Q: What surface does this antibody Fv cover on its target, an EthD family reductase from Sphingomonas?

Target sequence: MTTLVVTYPVKDGATFDVRYYVARHIPLAREKWTQYGLTSARALIPEGPGAAYFAIAILDFTDAAAADRAIESPEAAEVIGDVANFTDQPAVVTRCAER

Starting design: VH: QVQLQQSGAELVKPGASVKLSCKASGYTIKNPYAYWVKQRPGQGLEWIGEINLVTGDTNFNEKFKSKATLTVDKSSSTAYMQLSSLTSEDSAVYYCTRGILFKYWGQGTLVTVSA VL: DIQMTQSPASLSVSVGETVTITCRASENVYGEVAWYQQKQGKSPQLLVYAAWRKIDGVPSRFSGSGSGTQYSLKINSLQSEDFGSYYCQHNYELPVTFGGGTKLEIK

This is the structural model for those sequences.
């Protein structure tokens, strides 16, 4: 199992629409990437002042090759392009292995 | 600076329909959604619904689902709202909004329904 | 639908005073509350989102706070340009709803 952790760093003056992210973006990622072995997508919304991120997504794939196919897929353009609909911040993607 | 230009004030009779428009000018807004908000004097603000200007997909506040029809001219990216079967309850200022978290607001369109 | 109960409905204050406007959601909105200022004859302007996050250009005298069902907008050392109406709004789920508003009048 390979996990992609997607973070959106907090920046003064930036915007992040949590409702859209949870209700539209995460389901879009599931819709487009399940065919490439995405097995779980969870949105974690930090609570309160002082958090380093607007949001964190935990995306589990069957293996590293599956995650690569999803990121390199034609459908990735739609998932990545949707980011402008909920934030002006870049997504930071970190590949992780559970230990 | 982003400007949302709304159509001019309307004076209409009960039972008629009116079609309001909203078009962005200035910088291109990447978010494709346009939203509509009603404001009656003393009643505050009510969200009517939204339309995706690229796909035409809509969502409505159930209160307004039979009152409002949202459409788009995709070639100009102009949002429209038609209000049907007008009554005095529909007399209000109607705003369009664009952008993440309703960041950009039009100047409003006053609709007055008078017998 | 989630209701936003805003208080007070109006407030008469002097320049230099500190004002607190409150908003109660009928259920937990997880901090997804925005605040708008509407000056006479103008459209609303977003000041705060996500309970406490200020939009660029909003003066430091404005601050938002709260969690769960209870939220506040505070204006320290009120200026003459601050009068007008203020609205809270939840952005937790559709339909989004607004509070009834607070008219801030200069004494």
């Amino acid at each position: 199992m390979t996990t992609l952790v997607v973070t959106y760093p907090v920046k003064d003056g930036a915007t992040f629409d949590v409702r859209y992210y949870v209700a539209r973006h995460i389901p879009l990622a599931r819709e487009k990437w399940t065919q490439y072995g995405l097995t779980s997508a969870r949105a974690l919304i930090p609570e309160g002042p002082g958090a380093a991120y607007f949001a964190i997504a935990i995306l589990d794939f069957t293996d590293a090759a599956a995650a690569d196919r999803a990121i390199e897929s034609p459908e990735a353009a739609e998932v990545i392009g949707d980011v402008a609909n909920f934030t002006d911040q870049p997504a930071v993607v970190t590949r992780c292995a559970e230990r | 600076q982003v400007q949302l230009q709304q159509s001019g004030a309307e004076l209409v009779k009960p039972g008629a329909s009116v079609k309001l428009s909203c078009k962005a000018s200035g910088y291109t807004i990447k978010n494709p959604y346009a939203y509509w908000v009603k404001q009656r004097p003393g009643q505050g603000l009510e969200w009517i619904g939204e339309i995706n200007l690229v796909t035409g997909d809509t969502n409505f506040n159930e209160k307004f689902k039979s009152k409002a029809t949202l459409t788009v001219d995709k070639s100009s990216s102009t949002a429209y709202m038609q209000l049907s079967s007008l009554t005095s309850e529909d007399s209000a200022v109607y705003y369009c909004t664009r952008g993440i978290l309703f960041k950009y607001w039009g100047q409003g369109t006053l609709v007055t329904v008078s017998a | 639908d989630i209701q936003m109960t805003q208080s007070p409905a109006s407030l008469s204050v002097s320049v230099g005073e500190t004002v607190t406007i409150t908003c109660r959601a009928s259920e937990n909105v997880y901090g997804e509350v925005a605040w708008y200022q509407q000056k006479q004859g103008k459209s609303p302007q977003l000041l705060v989102y996500a309970a406490w996050r200020k939009i660029d250009g909003v003066p430091s005298r404005f601050s938002g706070s709260g969690s769960g069902t209870q939220y506040s907008l505070k204006i320290n050392s009120l200026q003459s340009e601050d009068f007008g109406s203020y609205y809270c709004q939840h952005n937790y789920e559709l339909p989004v709803t607004f509070g009834g508003g607070t008219k801030l009048e200069i004494k």

A: It covers loops and helical stretches around Thr15 to Arg24 and Ala84 to Thr87, and reaches Gly48, Pro49 and Phe54. Binder residues carry H: for heavy or L: for light, target residues have no prefix, and numbering is sequential along each chain. All structures and outcomes here come from computational prediction, not from an assay.

Q: What happens with H:p.Leu101Glu, L:p.Tyr30Phe and L:p.Glu93Trp?

A: The modelled interaction gets far weaker. H:Leu101 in CDR-H3 originally rests against Thr15 and Asp17, so glutamate may be repelled by Asp17. The mutant cannot be placed reliably, however, and the CDR-L1 and CDR-L3 changes may contribute.

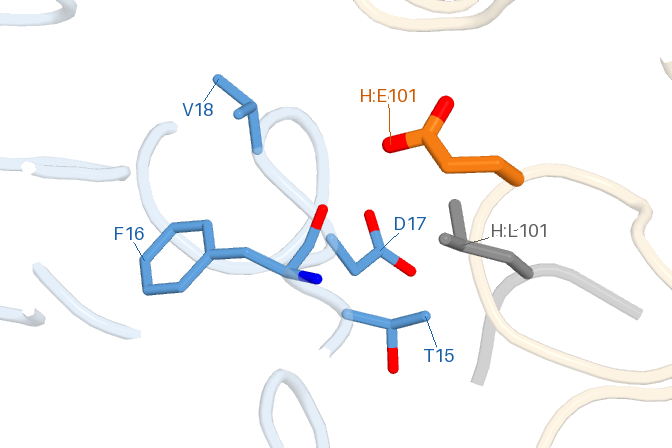
H:p.Leu101Glu is shown with the old side chain gray, the new one orange and target residues Thr15 to Val18 blue. Each close-up shows one of several predicted models, with close polar atoms joined by dashes; the text counts only contacts that most of the models share.

Q: What about H:p.Ile100His with H:p.Leu101Tyr?

A: This pair is predicted to impair binding. H:Ile100 lies against Asn85, Phe86 and Thr87, whereas histidine shifts to Thr15 and Asp17. The tyrosine only grazes the target, and H:Asn31 loses its hydrogen bond to Asn85. Two aromatic rings may fit poorly here.

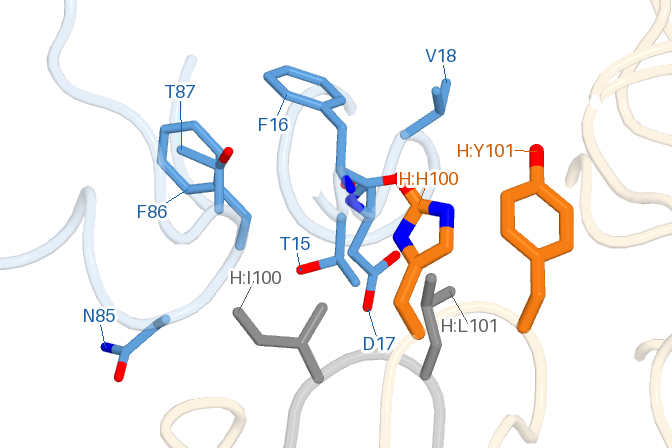
H:p.Ile100His and H:p.Leu101Tyr appear with Thr15 to Val18 and Asn85 to Thr87.

Q: And L:p.Lys54Arg with L:p.Tyr92Lys?

A: Predicted binding is essentially unchanged. The CDR-L2 position has no lasting contact with either side chain, and the CDR-L3 position merely brushes Arg19 before and after.

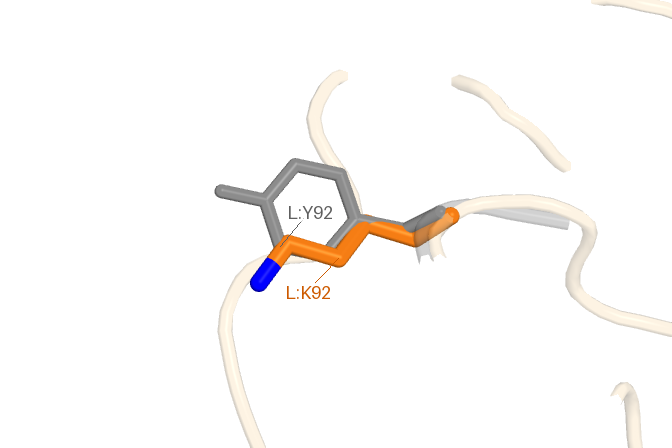
L:p.Tyr92Lys has no target residue near enough to draw.

Q: How do H:p.Ile100Ala and L:p.Tyr30Gln fare?

A: They are predicted to diminish binding. Alanine seems too small to keep isoleucine's fit against Asn85 to Thr87, and neighbouring H:Leu101 leaves Asp17. Glutamine gives up only a faint contact with Glu47.

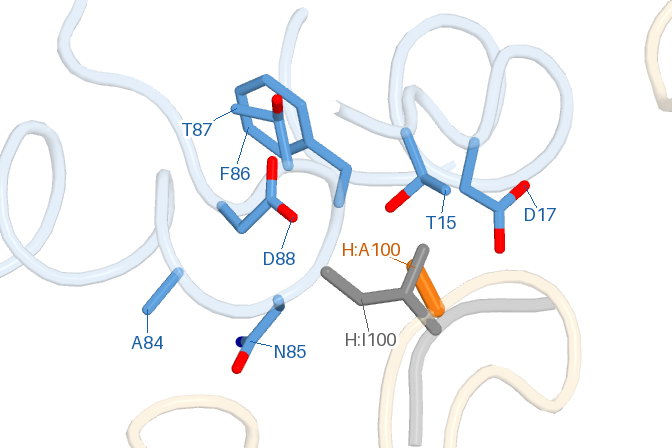
H:p.Ile100Ala is drawn with Thr15, Asp17 and Ala84 to Asp88.

Q: What do H:p.Asn31Tyr and L:p.Asn91His do?

A: They weaken the modelled interaction. In CDR-H1, tyrosine touches Asn85 but lacks asparagine's hydrogen bond to its backbone. In CDR-L3, histidine loses the bonds to Asp17 and Arg19. Small amides appear better placed for these bonds, though either loss could be responsible.

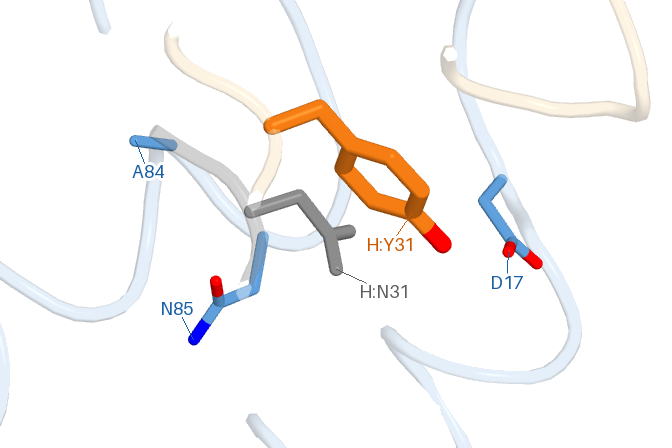
H:p.Asn31Tyr appears with Asp17, Ala84 and Asn85.

Q: What about H:p.Pro32His with H:p.Leu101Asn?

A: The modelled interaction gets stronger, and this mutant replaces the start as the best design so far. Proline in CDR-H1 simply leans on Asn85, while histidine adds hydrogen bonds through its backbone and side chain. H:Asn101 stays against Asp17 and bonds to the Phe16 backbone. Both plausibly satisfy exposed polar groups, but their effects cannot be separated.

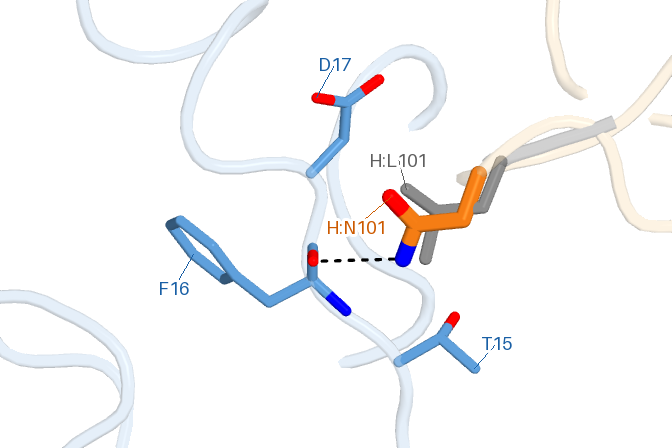
H:p.Leu101Asn is shown with Thr15, Phe16 and Asp17.

Q: On that design, what do H:p.Asn101Arg and L:p.Tyr49Glu do?

A: They leave predicted binding about level. Arginine keeps the Phe16 bond and forms a salt bridge with Asp17. The framework glutamate trades tyrosine's bond to the Ala14 backbone for bonds to Thr15 and Phe16. Losses elsewhere, including the bond from H:Asn31 to Asn85, may offset the gains, and neither change is kept.

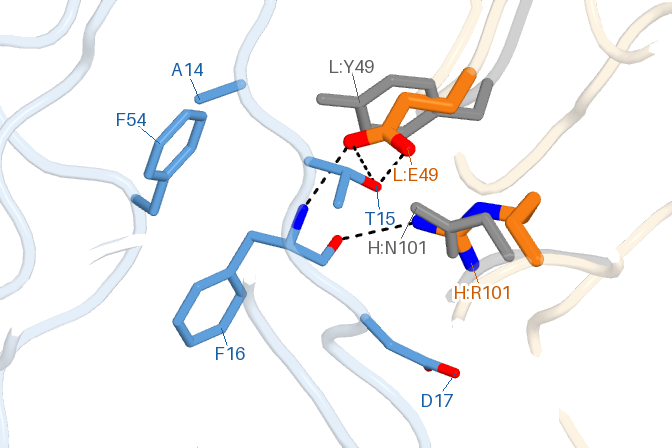
L:p.Tyr49Glu and H:p.Asn101Arg appear with Ala14 to Asp17 and Phe54.

Q: And H:p.Tyr33Ile with H:p.Asn59His?

A: The modelled interaction holds steady, so neither is adopted. Isoleucine still meets Tyr20 and Asn85 but cannot make tyrosine's hydrogen bond to Arg24. The CDR-H2 histidine now bonds to Arg24, perhaps compensating.

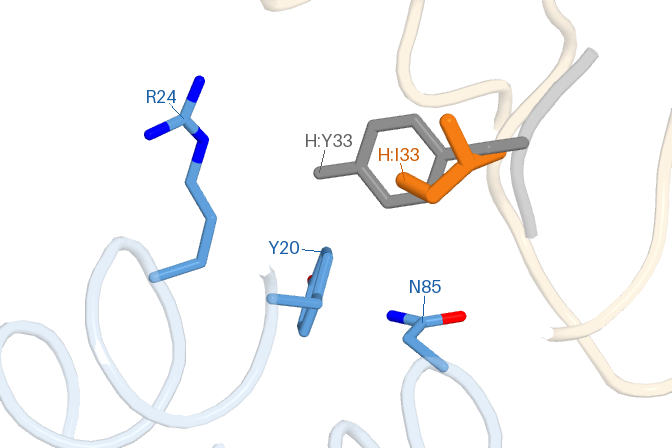
H:p.Tyr33Ile is drawn with Tyr20, Arg24 and Asn85.

Q: What comes of H:p.His32Asn and L:p.Asp56Asn?

A: Predicted binding hardly moves, and the best design so far stands. H:Asn32 loses the side-chain bond to Asn85 but keeps the backbone one, which proline could not donate and which may matter more. L:Asn56 in CDR-L2 settles closer to Gly13.

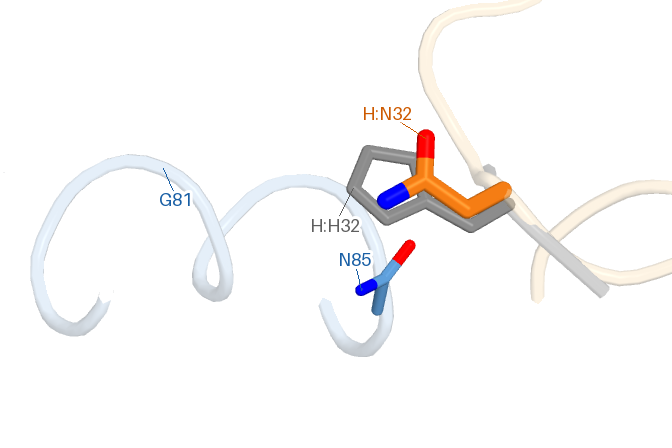
H:p.His32Asn appears with Gly81 and Asn85.

Q: How about H:p.Ile100Arg with L:p.Tyr49Ile?

A: Together they are predicted to impair binding. Arginine gains hydrogen bonds and a salt bridge with Asp88, but gives up isoleucine's contact with Phe16 and Asp17. The bonds from L:Tyr49 to Ala14 and from H:Asn101 to Phe16 also disappear. An exposed charge pair may not repay those losses.

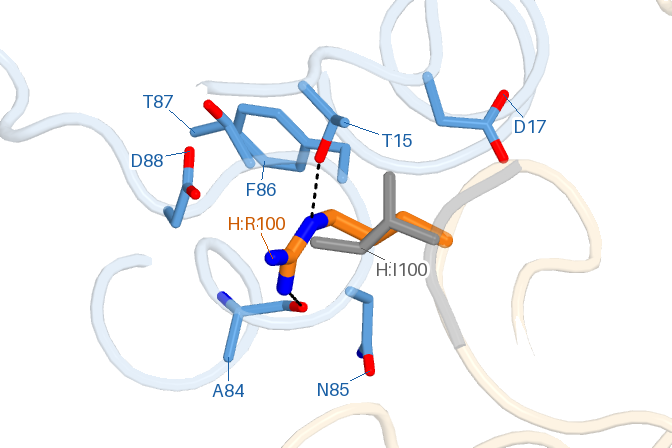
H:p.Ile100Arg is shown with Thr15, Asp17 and Ala84 to Asp88.

Q: What follows from H:p.Phe102Asn, L:p.Arg53Val and L:p.Asp56Asn?

A: The modelled interaction gets weaker. Valine lacks the reach of L:Arg53 to Phe54, and H:Asn102 loses a glancing CDR-H3 contact with Arg19. L:Asn56 bonds to the Gly13 backbone and is tolerated in an earlier mutant, so the other changes are likelier causes.

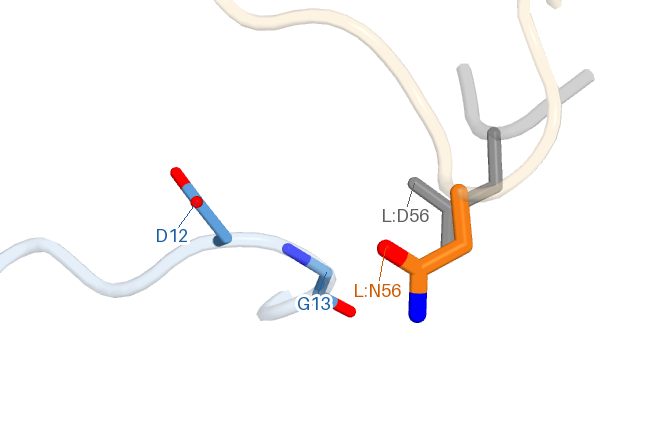
L:p.Asp56Asn appears with Asp12 and Gly13.

Q: And H:p.Ile100Leu with L:p.Tyr30Asp?

A: This mutant is predicted to diminish binding. Leucine keeps Thr15, Phe86 and Thr87 and adds Asn85, but loses Phe16, Asp17 and Asp88, while H:Asn101 slips off Asp17. Neither L:Tyr30 nor its replacement holds a contact here, suggesting that side-chain shape at H:100 matters.

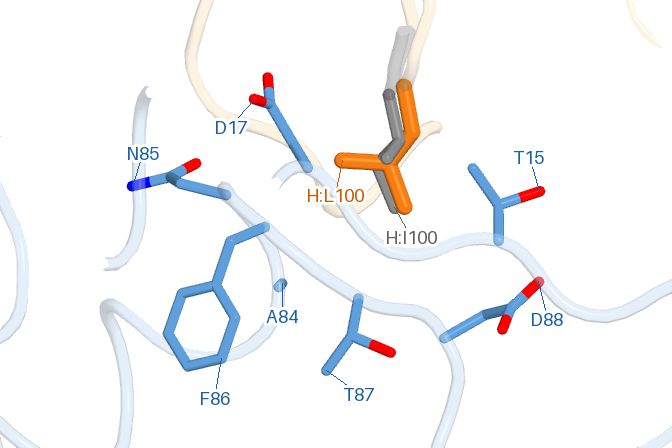
H:p.Ile100Leu is drawn with Thr15, Asp17 and Ala84 to Asp88.

Q: What do L:p.Gly31Tyr and L:p.Trp52Tyr do?

A: They are predicted to boost binding, and both join the best design so far. Where glycine offers no lasting contact, L:Tyr31 in CDR-L1 lies against Glu47 and Gly48. L:Tyr52 in CDR-L2 retains tryptophan's contact with Pro49, though here not Gly48. Wider coverage of this target loop probably helps.

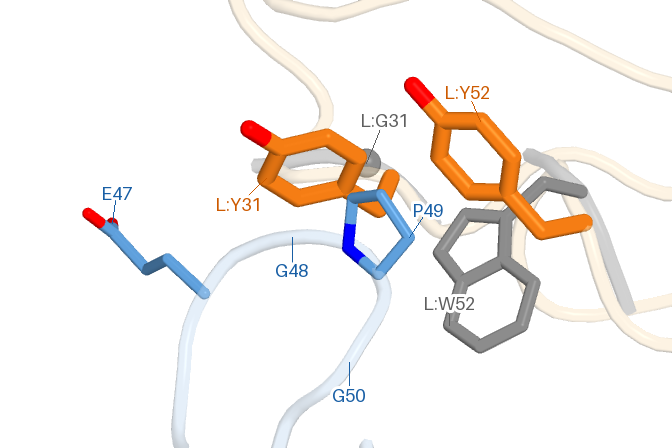
L:p.Trp52Tyr and L:p.Gly31Tyr appear with Glu47 to Gly50.

Q: From there, what about H:p.Asn31Ser, H:p.Ile100Pro and L:p.Tyr49Pro?

A: The trio is predicted to improve binding and is carried forward. H:Pro100 fits against Asn85 to Thr87 and leaves Thr15 to Asp17, where H:Asn101 gains hydrogen bonds with Asp17. Serine touches Asn85 without the earlier bond, and L:Pro49 gives up Ala14 and Thr15. A rigid proline may set CDR-H3 in a useful shape, but the contacts alone do not explain the gain or single out a change.

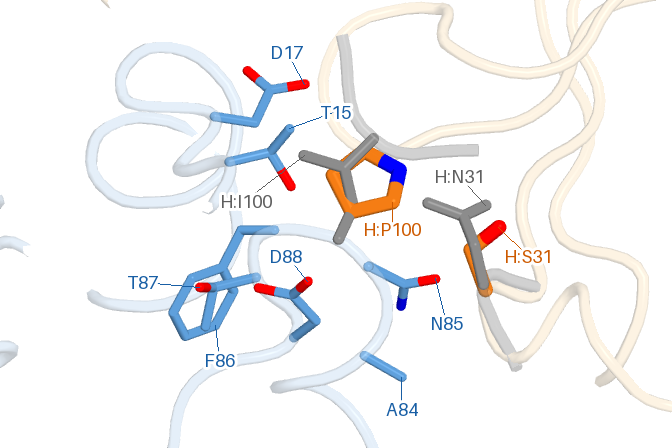
H:p.Ile100Pro and H:p.Asn31Ser are shown with Thr15, Asp17 and Ala84 to Asp88.

Q: How do L:p.Tyr30Thr, L:p.Tyr52Ala and L:p.Leu94Asp compare with that design?

A: The modelled interaction becomes much weaker. Alanine removes the ring covering Gly48 and Pro49, along with a hydrogen bond to the Gly48 backbone, and the heavy chain loses some hold on Asn85. Threonine meets Glu47, and the CDR-L3 aspartate replaces leucine's contact with Arg19 by salt bridges to Arg19 and Arg24, apparently without making up the difference.

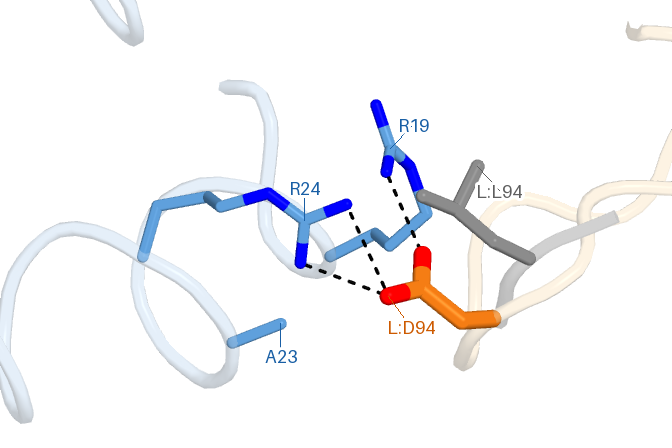
L:p.Leu94Asp appears with Arg19, Ala23 and Arg24.

Q: What about H:p.Asn59Tyr with L:p.Glu32Asp?

A: These are predicted to diminish binding sharply. Tyrosine moves against Arg24, but the shorter CDR-L1 aspartate only skims Val18, where glutamate fits closely. H:Ser31 and H:Pro100 both leave Asn85. Lost reach or added bulk may shift the interface.

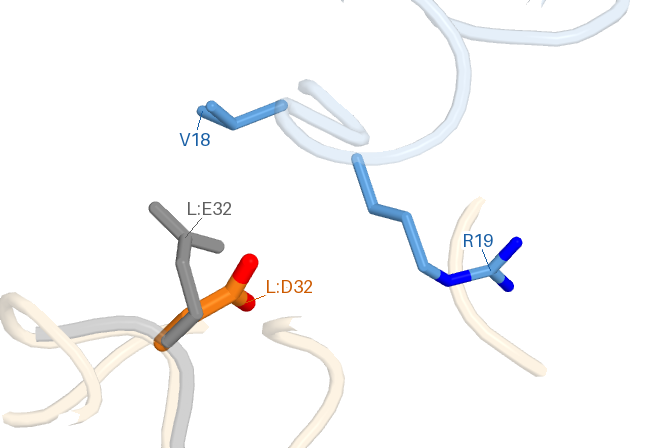
L:p.Glu32Asp is drawn with Val18 and Arg19.

Q: And H:p.Tyr33Arg with L:p.Leu94Phe?

A: The pair is predicted to impair binding greatly. Arginine bonds to Tyr20 and Asn85 but brings a positive charge beside Arg24, where tyrosine lies flush, so repulsion is plausible. Phenylalanine scarcely meets Arg19, unlike leucine, and H:Pro100 loses Asn85.

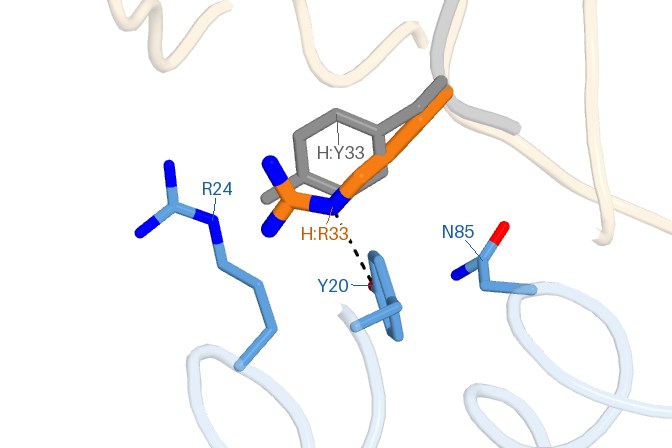
H:p.Tyr33Arg appears with Tyr20, Arg24 and Asn85.

Q: Which design is best overall?

A: It combines H:p.Asn31Ser, H:p.Pro32His, H:p.Ile100Pro, H:p.Leu101Asn, L:p.Gly31Tyr, L:p.Tyr49Pro and L:p.Trp52Tyr. Its interface is confidently modelled, and its predicted binding is far stronger than that of the start.

Final design: VH: QVQLQQSGAELVKPGASVKLSCKASGYTIKSHYAYWVKQRPGQGLEWIGEINLVTGDTNFNEKFKSKATLTVDKSSSTAYMQLSSLTSEDSAVYYCTRGPNFKYWGQGTLVTVSA VL: DIQMTQSPASLSVSVGETVTITCRASENVYYEVAWYQQKQGKSPQLLVPAAYRKIDGVPSRFSGSGSGTQYSLKINSLQSEDFGSYYCQHNYELPVTFGGGTKLEIK

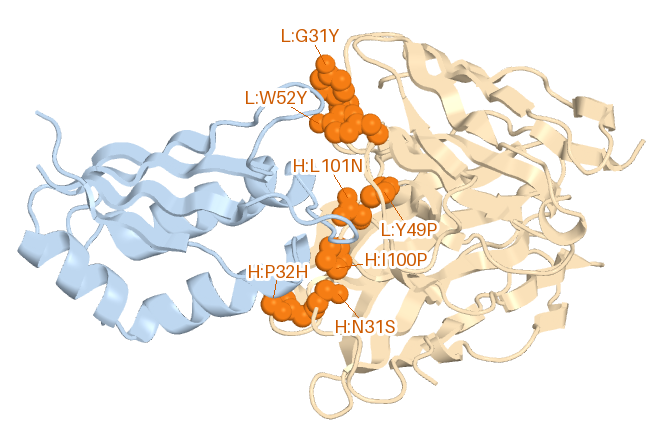
The whole final complex shows the target in pale blue, the binder in pale orange and side chains differing from the start as orange spheres.

Q: What does this target want from a binder?

A: The predictions favor a compact nonpolar residue at H:100 against Asn85 to Thr87: proline with its accompanying changes, or otherwise isoleucine. Around it they favor hydrogen bonding, with H:His32 at Asn85, H:Asn101 at Asp17, and L:Asn91 at Asp17 and Arg19. Tyrosines at L:31 and L:52 cover Glu47 to Pro49, while an uncharged residue at H:33 meets Tyr20 and H:Glu50 pairs with Arg24. They also favor keeping L:Glu32 at Val18, L:Arg53 at Phe54 and L:Leu94 at Arg19.

They disfavor like charges beside Asp17 or Arg24, shortening side chains that already reach the target, and histidine, alanine, arginine or leucine at H:100. A new salt bridge does not ensure better predicted binding. Because every mutant combines changes, these preferences remain inferences.